A minibinder against a bacterial ABM domain-containing protein

The surface covered by the binder lay mainly along one helix of the target, a bacterial ABM domain-containing protein. Acidic side chains surrounded a small nonpolar patch on this helix, with the target's N-terminus to one side and a lysine from another helix nearby. A 64-residue minibinder met this surface with its second and third helices. All structures and binding outcomes described here were computed, and none was measured.

Target sequence: MFSPVTIPFGAKMLFNTATIKPGVPFEDVEVALAEMCNVVKDTYGGDKGGFVAGQVYEFSGFVSDEGSLSDSRSAEKHIAIVTYWKSFEQHERSHADKAFKDKFAALAKLCVESKELGYDMLWQGALE

Starting binder sequence: NIFTLIDNMNADELYALAQALLDWLEENDGGDSDGDASAEEIAEVRQILKRAMVRLRKVMAEQQ

A model of the two together, with the target as the first chain:
């Protein structure tokens, strides 16, 4: 949950934003997310499953004026889920799994919408 | 009272508890388990997990 992660170059990134329904306590969303992510970690971790690592974020309310190219003042409360996989195909297999679908359905009841997009890594770097 | 215990746990204890509760829920909330947990038991465990996760987030933020 709070361990640092190492992402190998070439990992596929899945980026999901999920808008939380008005009035839903964030704690309920956190639990639903934890249950869903635990299915992925326990079932799809390692070489055969293809799951590498994941991170979950709550939108802080911060919008950078200096880093923004367009008007982005409309910022609904949402979460961001970033996962890293060896392939998009392995990601799709996990999402077709009944155990995952059941946990995702529980999360989806707390959300207005969600969208998950896949990305190819162009480069990666760190200090030193 | 488990909630009183949670309020006094450190980060390592809270992390271990949360992971154990998540593993328990995965084994018992899915319909293919031999150990039948009632809907009430599952809901109680989720409430304990929620308290543990909220407390863990607060403890980790305080260490910043």
């Amino acid at each position: 949950m709070f361990s640092p992660v190492t992402i190998p170059f070439g990992a596929k990134m899945l980026f999901n934003t999920a808008t939380i329904k008005p009035g839903v306590p964030f704690e309920d969303v956190e639990v639903a997310l934890a249950e869903m992510c635990n299915v992925v970690k326990d079932t799809y971790g390692g070489d055969k499953g293809g799951f590498v690592a994941g991170q979950v974020y709550e939108f802080s309310g911060f919008v950078s004026d200096e880093g923004s190219l367009s008007d982005s003042r409309s910022a609904e409360k949402h979460i961001a889920i970033v996962t890293y996989w060896k392939s998009f195909e392995q990601h799709e297999r996990s999402h077709a799994d009944k155990a995952f679908k059941d946990k995702f359905a529980a999360l989806a009841k707390l959300c207005v919408e969600s969208k998950e997009l896949g990305y190819d890594m162009l480069w990666q770097g760190a200090l030193e | 009272n488990i909630f009183t215990l949670i309020d006094n746990m450190n980060a390592d204890e809270l992390y271990a508890l949360a992971q154990a509760l998540l593993d328990w829920l995965e084994e018992n909330d899915g319909g293919d388990s031999d150990g039948d947990a009632s809907a009430e038991e599952i809901a109680e465990v989720r409430q304990i997990l929620k308290r543990a996760m909220v407390r863990l987030r607060k403890v980790m933020a305080e260490q910043q």

Each mutant was made from, and compared with, the working design, meaning the best design up to that point.

The first mutant combined D29E, K50E and M53F, and was a poorer predicted binder than the starting design. Binder K50 had lain against target E27 and V31 and formed a salt bridge with D28, while binder M53 had covered target E30, V31 and A34. Binder D29 had paired with target K103. The mutant could not be placed reliably, but a glutamate at position 50 would plausibly be repelled by its acidic neighbours.

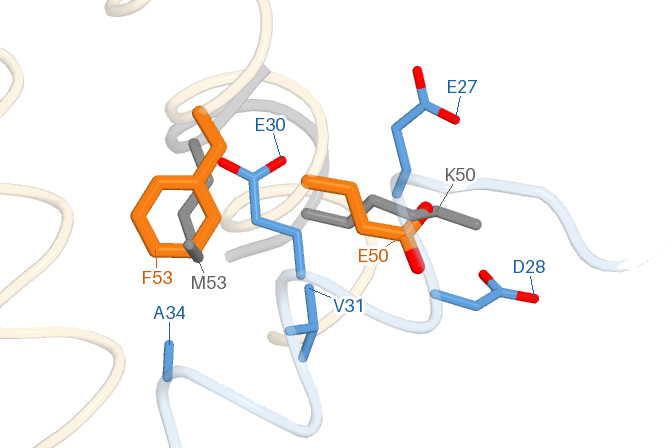
Binder mutations M53F and K50E near target E27, D28, E30, V31 and A34, with old side chains in gray, new ones in orange and target residues in blue. Only one of the repeated predictions is pictured each time, with dashes for its possible hydrogen bonds; some don't hold up in repeat predictions, and the text doesn't count them.

V54I with R57T, both in the third helix, reduced predicted binding. Binder V54 had rested against target E27, and binder R57 had made a salt bridge with target E30. No dependable complex emerged. Threonine has neither the reach nor the charge of arginine, which suggests a lost ion pair, although the bulkier isoleucine may also have contributed.

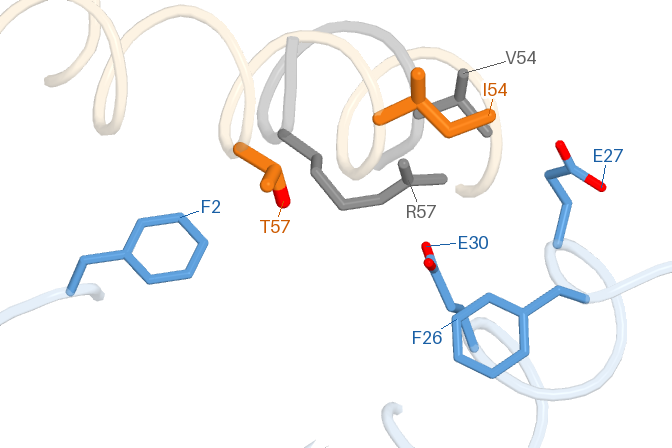
Binder mutations R57T and V54I beside target F2, F26, E27 and E30.

With D29E and L56F, predicted binding was essentially unchanged. Like the aspartate, binder E29 paired with target K103 while sitting near the negative charge of target E35. Binder F56 met target F2, as the leucine had. Some contacts shifted elsewhere, but both replacements apparently did the same work as the originals, and the starting design was retained.

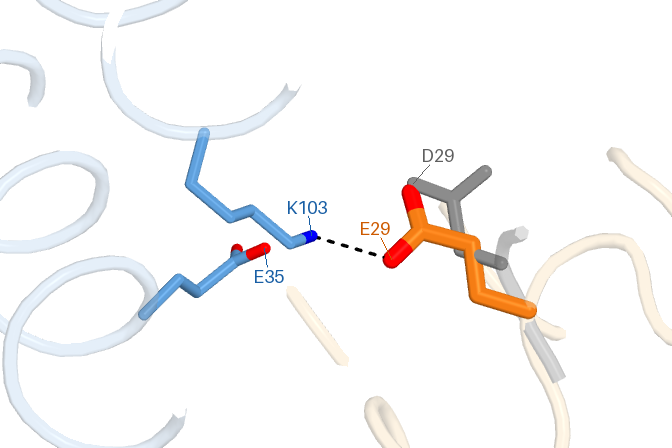
Binder mutation D29E with target E35 and K103.

The mutant carrying D29Y and K50N was a poorer predicted binder. Both mutations removed a charge that had formed a salt bridge, from binder D29 to target K103 and from binder K50 to target D28. Weaker charge complementarity is a reasonable inference, though the mutant's position on the target was uncertain.

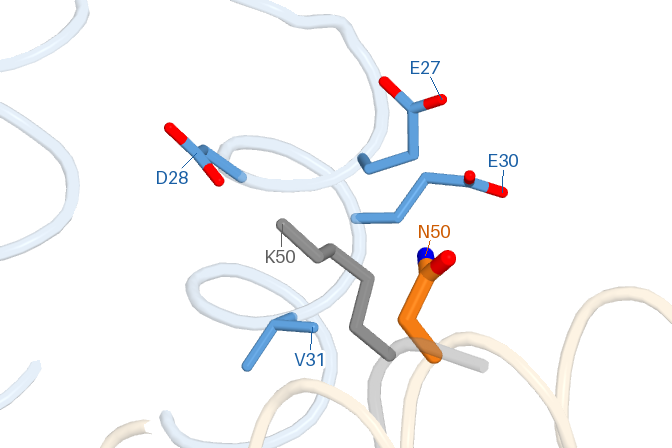
Binder mutation K50N among target E27, D28, E30 and V31.

Together, L22I, E26Q and R46N greatly reduced predicted binding. In the binder's second helix, L22 had sat against target A34, E35 and N38, and E26 had hydrogen-bonded to target N38. From the third helix, binder R46 had formed a salt bridge with target E35. The mutations thus altered shape and charge at the centre of the site, and without a trustworthy model their effects could not be separated.

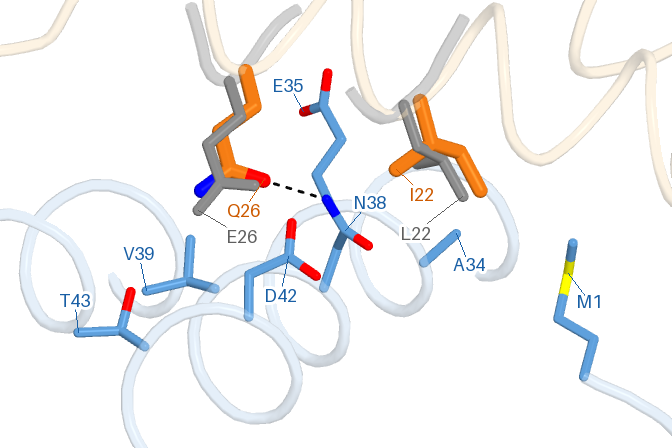
Binder mutations E26Q and L22I facing target A34, E35, N38, V39 and D42.

K50N, L56M and R57K gave a poorer predicted binder. The original side chains had engaged target D28, F2 and E30, respectively, and the new contacts could not be established. Lysine preserved the charge at position 57, whereas asparagine again removed it at position 50. That loss was a plausible cause, but either conservative mutation could have shared in the result.

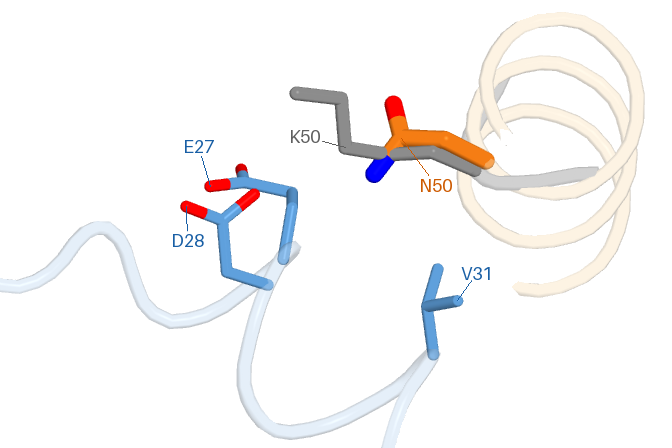
Binder mutation K50N next to target E27, D28 and V31.

Y15M with D32Y improved predicted binding. Binder Y15 had touched target M1 and hydrogen-bonded to its backbone, whereas M15 lay against target F2. Binder A18 and L22 now reached F2 as well, and binder Q19 bonded to the M1 backbone in place of target K41. In the binder's loop, D32 had lacked a steady partner, but Y32 hydrogen-bonded to target D97 and leaned on A99. Fuller burial of F2 and the new loop contacts may have outweighed the losses, which included the salt bridge from binder D29 to target K103. This mutant became the working design.

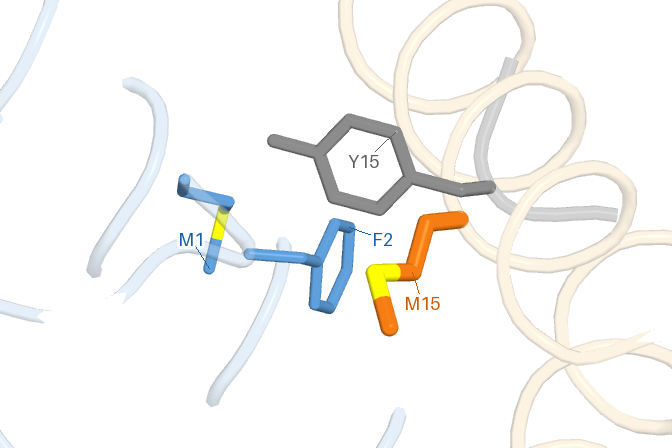
Binder mutation Y15M beside target M1 and F2.

The single loop mutation G31A left predicted binding about the same. The glycine had only grazed target A99, while the alanine settled against target K98 and A99. A backbone hydrogen bond between binder D29 and target K103 disappeared, perhaps cancelling the gain. The mutation was not kept.

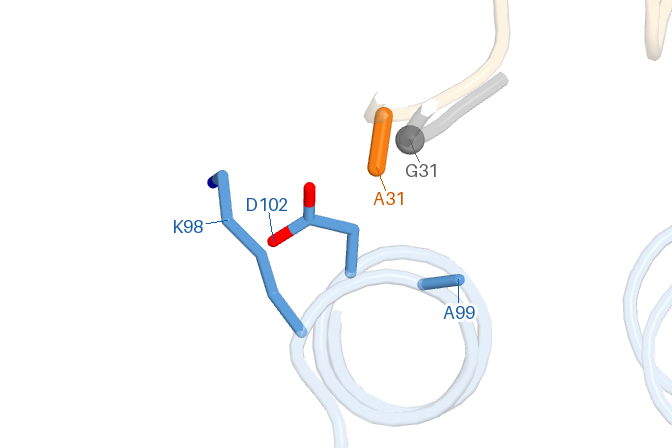
Binder mutation G31A near target K98, A99 and D102.

L22K and R46K produced a much poorer predicted binder. Binder L22 had been enclosed by target M1, F2, A34, E35 and N38, and binder R46 had paired with E35. No reliable arrangement was found for the mutant. Burying a charged amine in the leucine's place would probably be costly, and lysine at position 46 might not reproduce the geometry of the arginine's salt bridge.

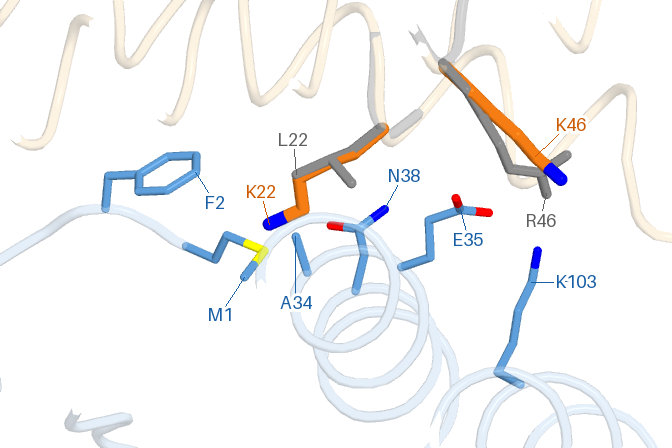
Binder mutations L22K and R46K, laid onto the earlier design's pose, with target M1, F2, A34, E35, N38 and K103.

Y32V made little difference to predicted binding. The valine had no lasting contact with the target, giving up the tyrosine's hold on target D97 and A99. Those contacts therefore seemed dispensable, which hints that the earlier gain came from M15 or from removing the aspartate at position 32. The working design kept Y32.

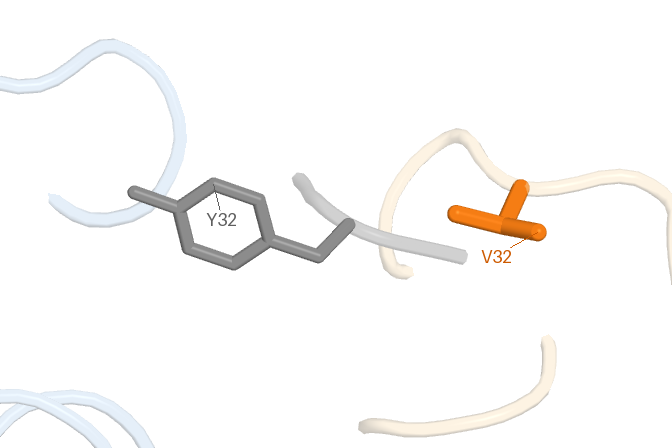
Binder mutation Y32V, with the old binder laid onto the new pose and no target residue near enough to be drawn.

When Q19R was paired with K50D, predicted binding was sharply reduced. Binder Q19 had linked the backbone of target M1 and target N38 through hydrogen bonds, a role that the longer arginine might fill badly. Aspartate at position 50 put a negative charge where lysine had paired with target D28. Both explanations remain inferences, since the mutant had no well-defined placement.

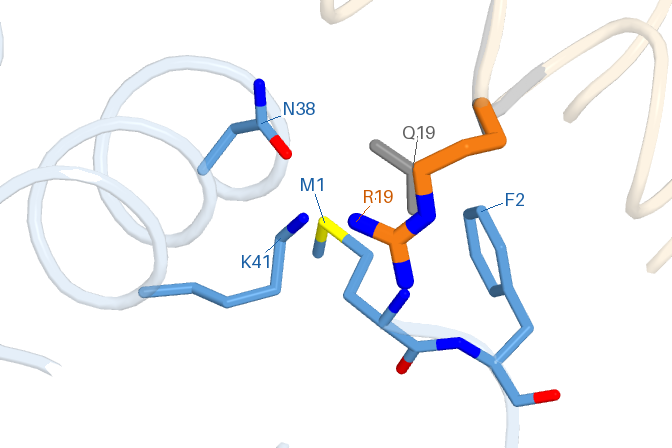
Binder mutation Q19R, laid onto the earlier design's pose, with target M1, F2, N38 and K41.

The mutant with G30A and R46F was a far poorer predicted binder. Binder G30, in the loop, had only brushed target K103, while binder R46 had formed an ion pair with target E35. The new contacts were uncertain, but phenylalanine cannot balance the glutamate's charge. Alanine may also have restricted a loop conformation open to glycine.

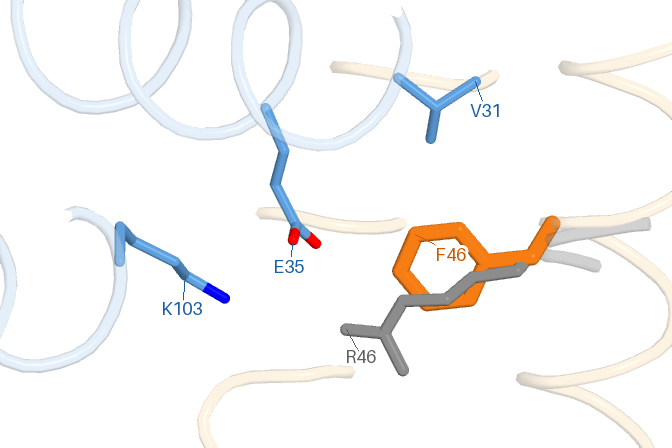
Binder mutation R46F near target V31, E35 and K103.

L25I and V54T gave a better predicted binder. Binder I25 lay against target E35 and binder T54 against target E27, as their predecessors had. Binder D29 regained its salt bridge with target K103, replacing a backbone hydrogen bond. That ion pair may have helped, and threonine, similar in shape to valine but more polar, may better suit an acidic neighbour. Both mutations entered the working design.

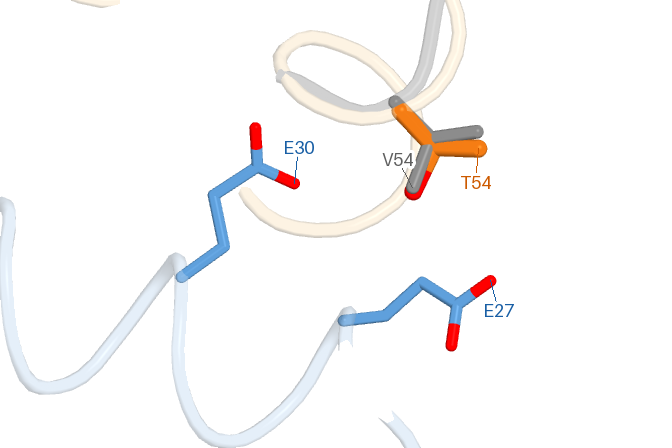
Binder mutation V54T beside target E27 and E30.

With Q19Y, D23N and K50R, predicted binding was greatly reduced. Each new residue kept a polar link of the old one: binder Y19 to the backbone of target M1, binder N23 to target N38, and binder R50 to target D28. These contacts did not explain the result. Binder A18 and L22 both lost touch with target F2, however, possibly because the tyrosine ring, now against M1, displaced the target's N-terminus.

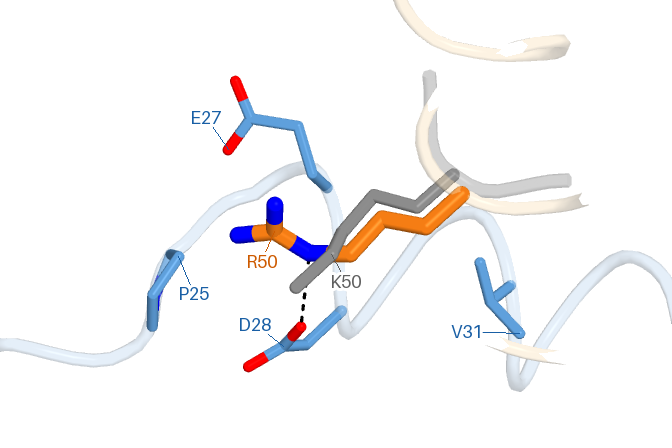
Binder mutation K50R among target P25, E27, D28 and V31.

The combination of T4E, G31A and M53L improved predicted binding. Position 4, in the first helix, had no regular target partner before or after, and binder A31 made only a glancing contact with target D102. Binder L53 kept the methionine's contacts with target F2 and E30 and exchanged target A34 for V31. Since G31A alone had been neutral earlier, a better fit of the leucine is plausible, though an indirect effect of T4E cannot be excluded. All three mutations were carried forward.

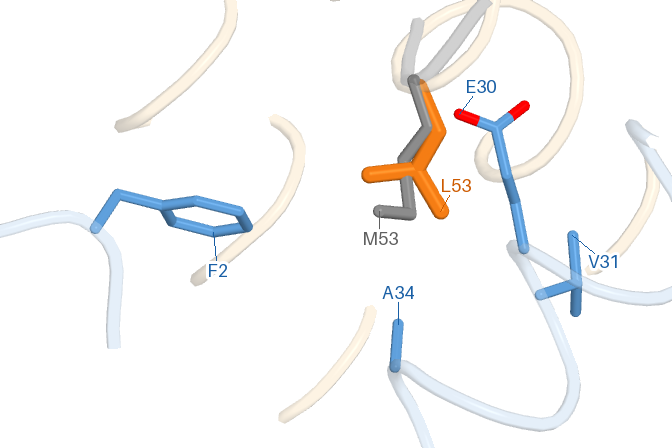
Binder mutation M53L facing target F2, E30, V31 and A34.

A18W with R57L yielded a poorer predicted binder. Binder R57 had by now formed salt bridges with both target E27 and E30, whereas leucine touched target F2 and E30 without pairing with either acid. Binder W18 met target M1 rather than F2, and binder Q19 and L22 lost contacts with the same terminal segment. Both the missing charge and crowding by the large indole may have counted against this mutant.

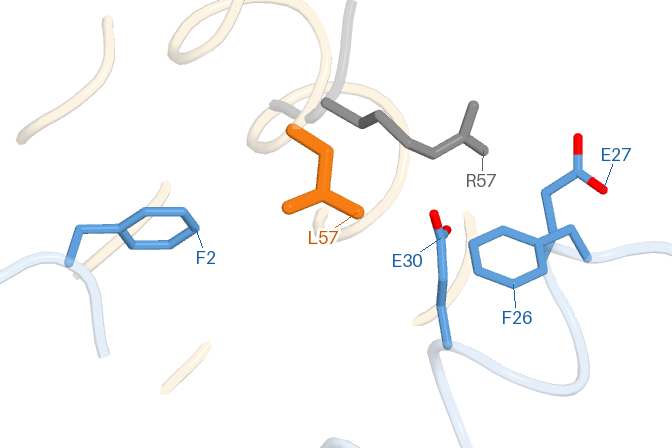
Binder mutation R57L with target F2, F26, E27 and E30.

A31V alone improved predicted binding. Where the alanine had scarcely reached target D102, binder V31 rested against target A99. Alanine had also touched A99 in an earlier background without benefit, so the larger, branched side chain probably filled this space more effectively. The working design took on the valine.

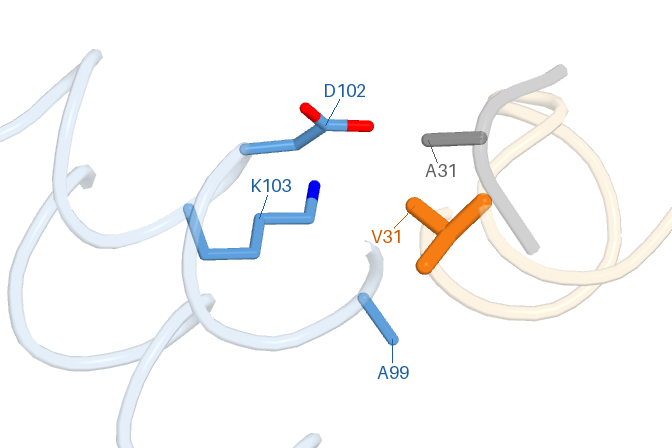
Binder mutation A31V near target A99, D102 and K103.

L56M, on its own, made a much poorer predicted binder. Methionine still contacted target F2, as leucine had, but binder L22 lost its contact with F2 and binder Q19 lost its hydrogen bond to the backbone of target M1. Phenylalanine had been tolerated at position 56 in the starting design, which suggests that a branched or aromatic side chain held F2 in place better than a flexible, linear one.

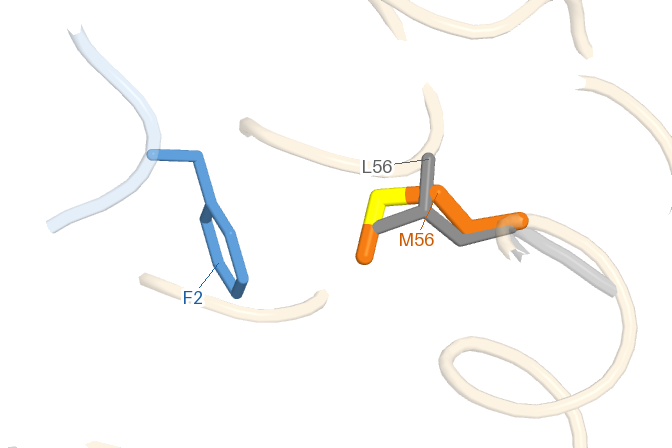
Binder mutation L56M beside target F2.

The best design overall was the one obtained with A31V. It differed from the start by T4E, Y15M, L25I, G31V, D32Y, M53L and V54T, and was a far better predicted binder, with a confidently modelled interface.

Final binder sequence: NIFELIDNMNADELMALAQALLDWIEENDGVYSDGDASAEEIAEVRQILKRALTRLRKVMAEQQ

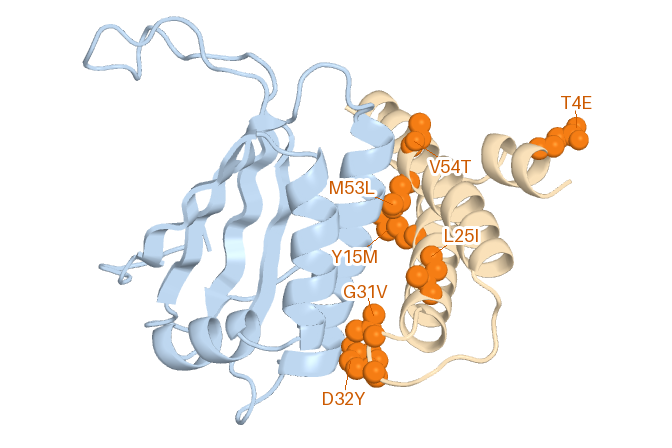
The whole final complex, with the target in pale blue, the binder in pale orange and side chains that differ from the start as orange spheres.

Taken together, the predictions favored a close nonpolar enclosure of target F2, built from binder M15, A18, L22, L53 and L56. Leucine at position 22 joined this cluster to the target's main helix. Glutamine at position 19 held the backbone of target M1 and, with binder D23 and E26, hydrogen-bonded to target N38. Around this core they favored complementary charges: binder R46 for target E35, binder K50 for target D28, binder R57 for target E27 and E30, and an acid at position 29 for target K103. Valine was preferred at loop position 31, I25 and T54 were favored as a pair, and position 32 accepted either tyrosine or valine.

The predictions went against mutants that removed or reversed the positive charges, replaced L22, or added bulk at positions 18 and 19, although these mutations were only tried in combination. Methionine at position 56 was disfavored by itself, so even a conservative mutation was best avoided if it loosened the modelled contacts around the target's N-terminus.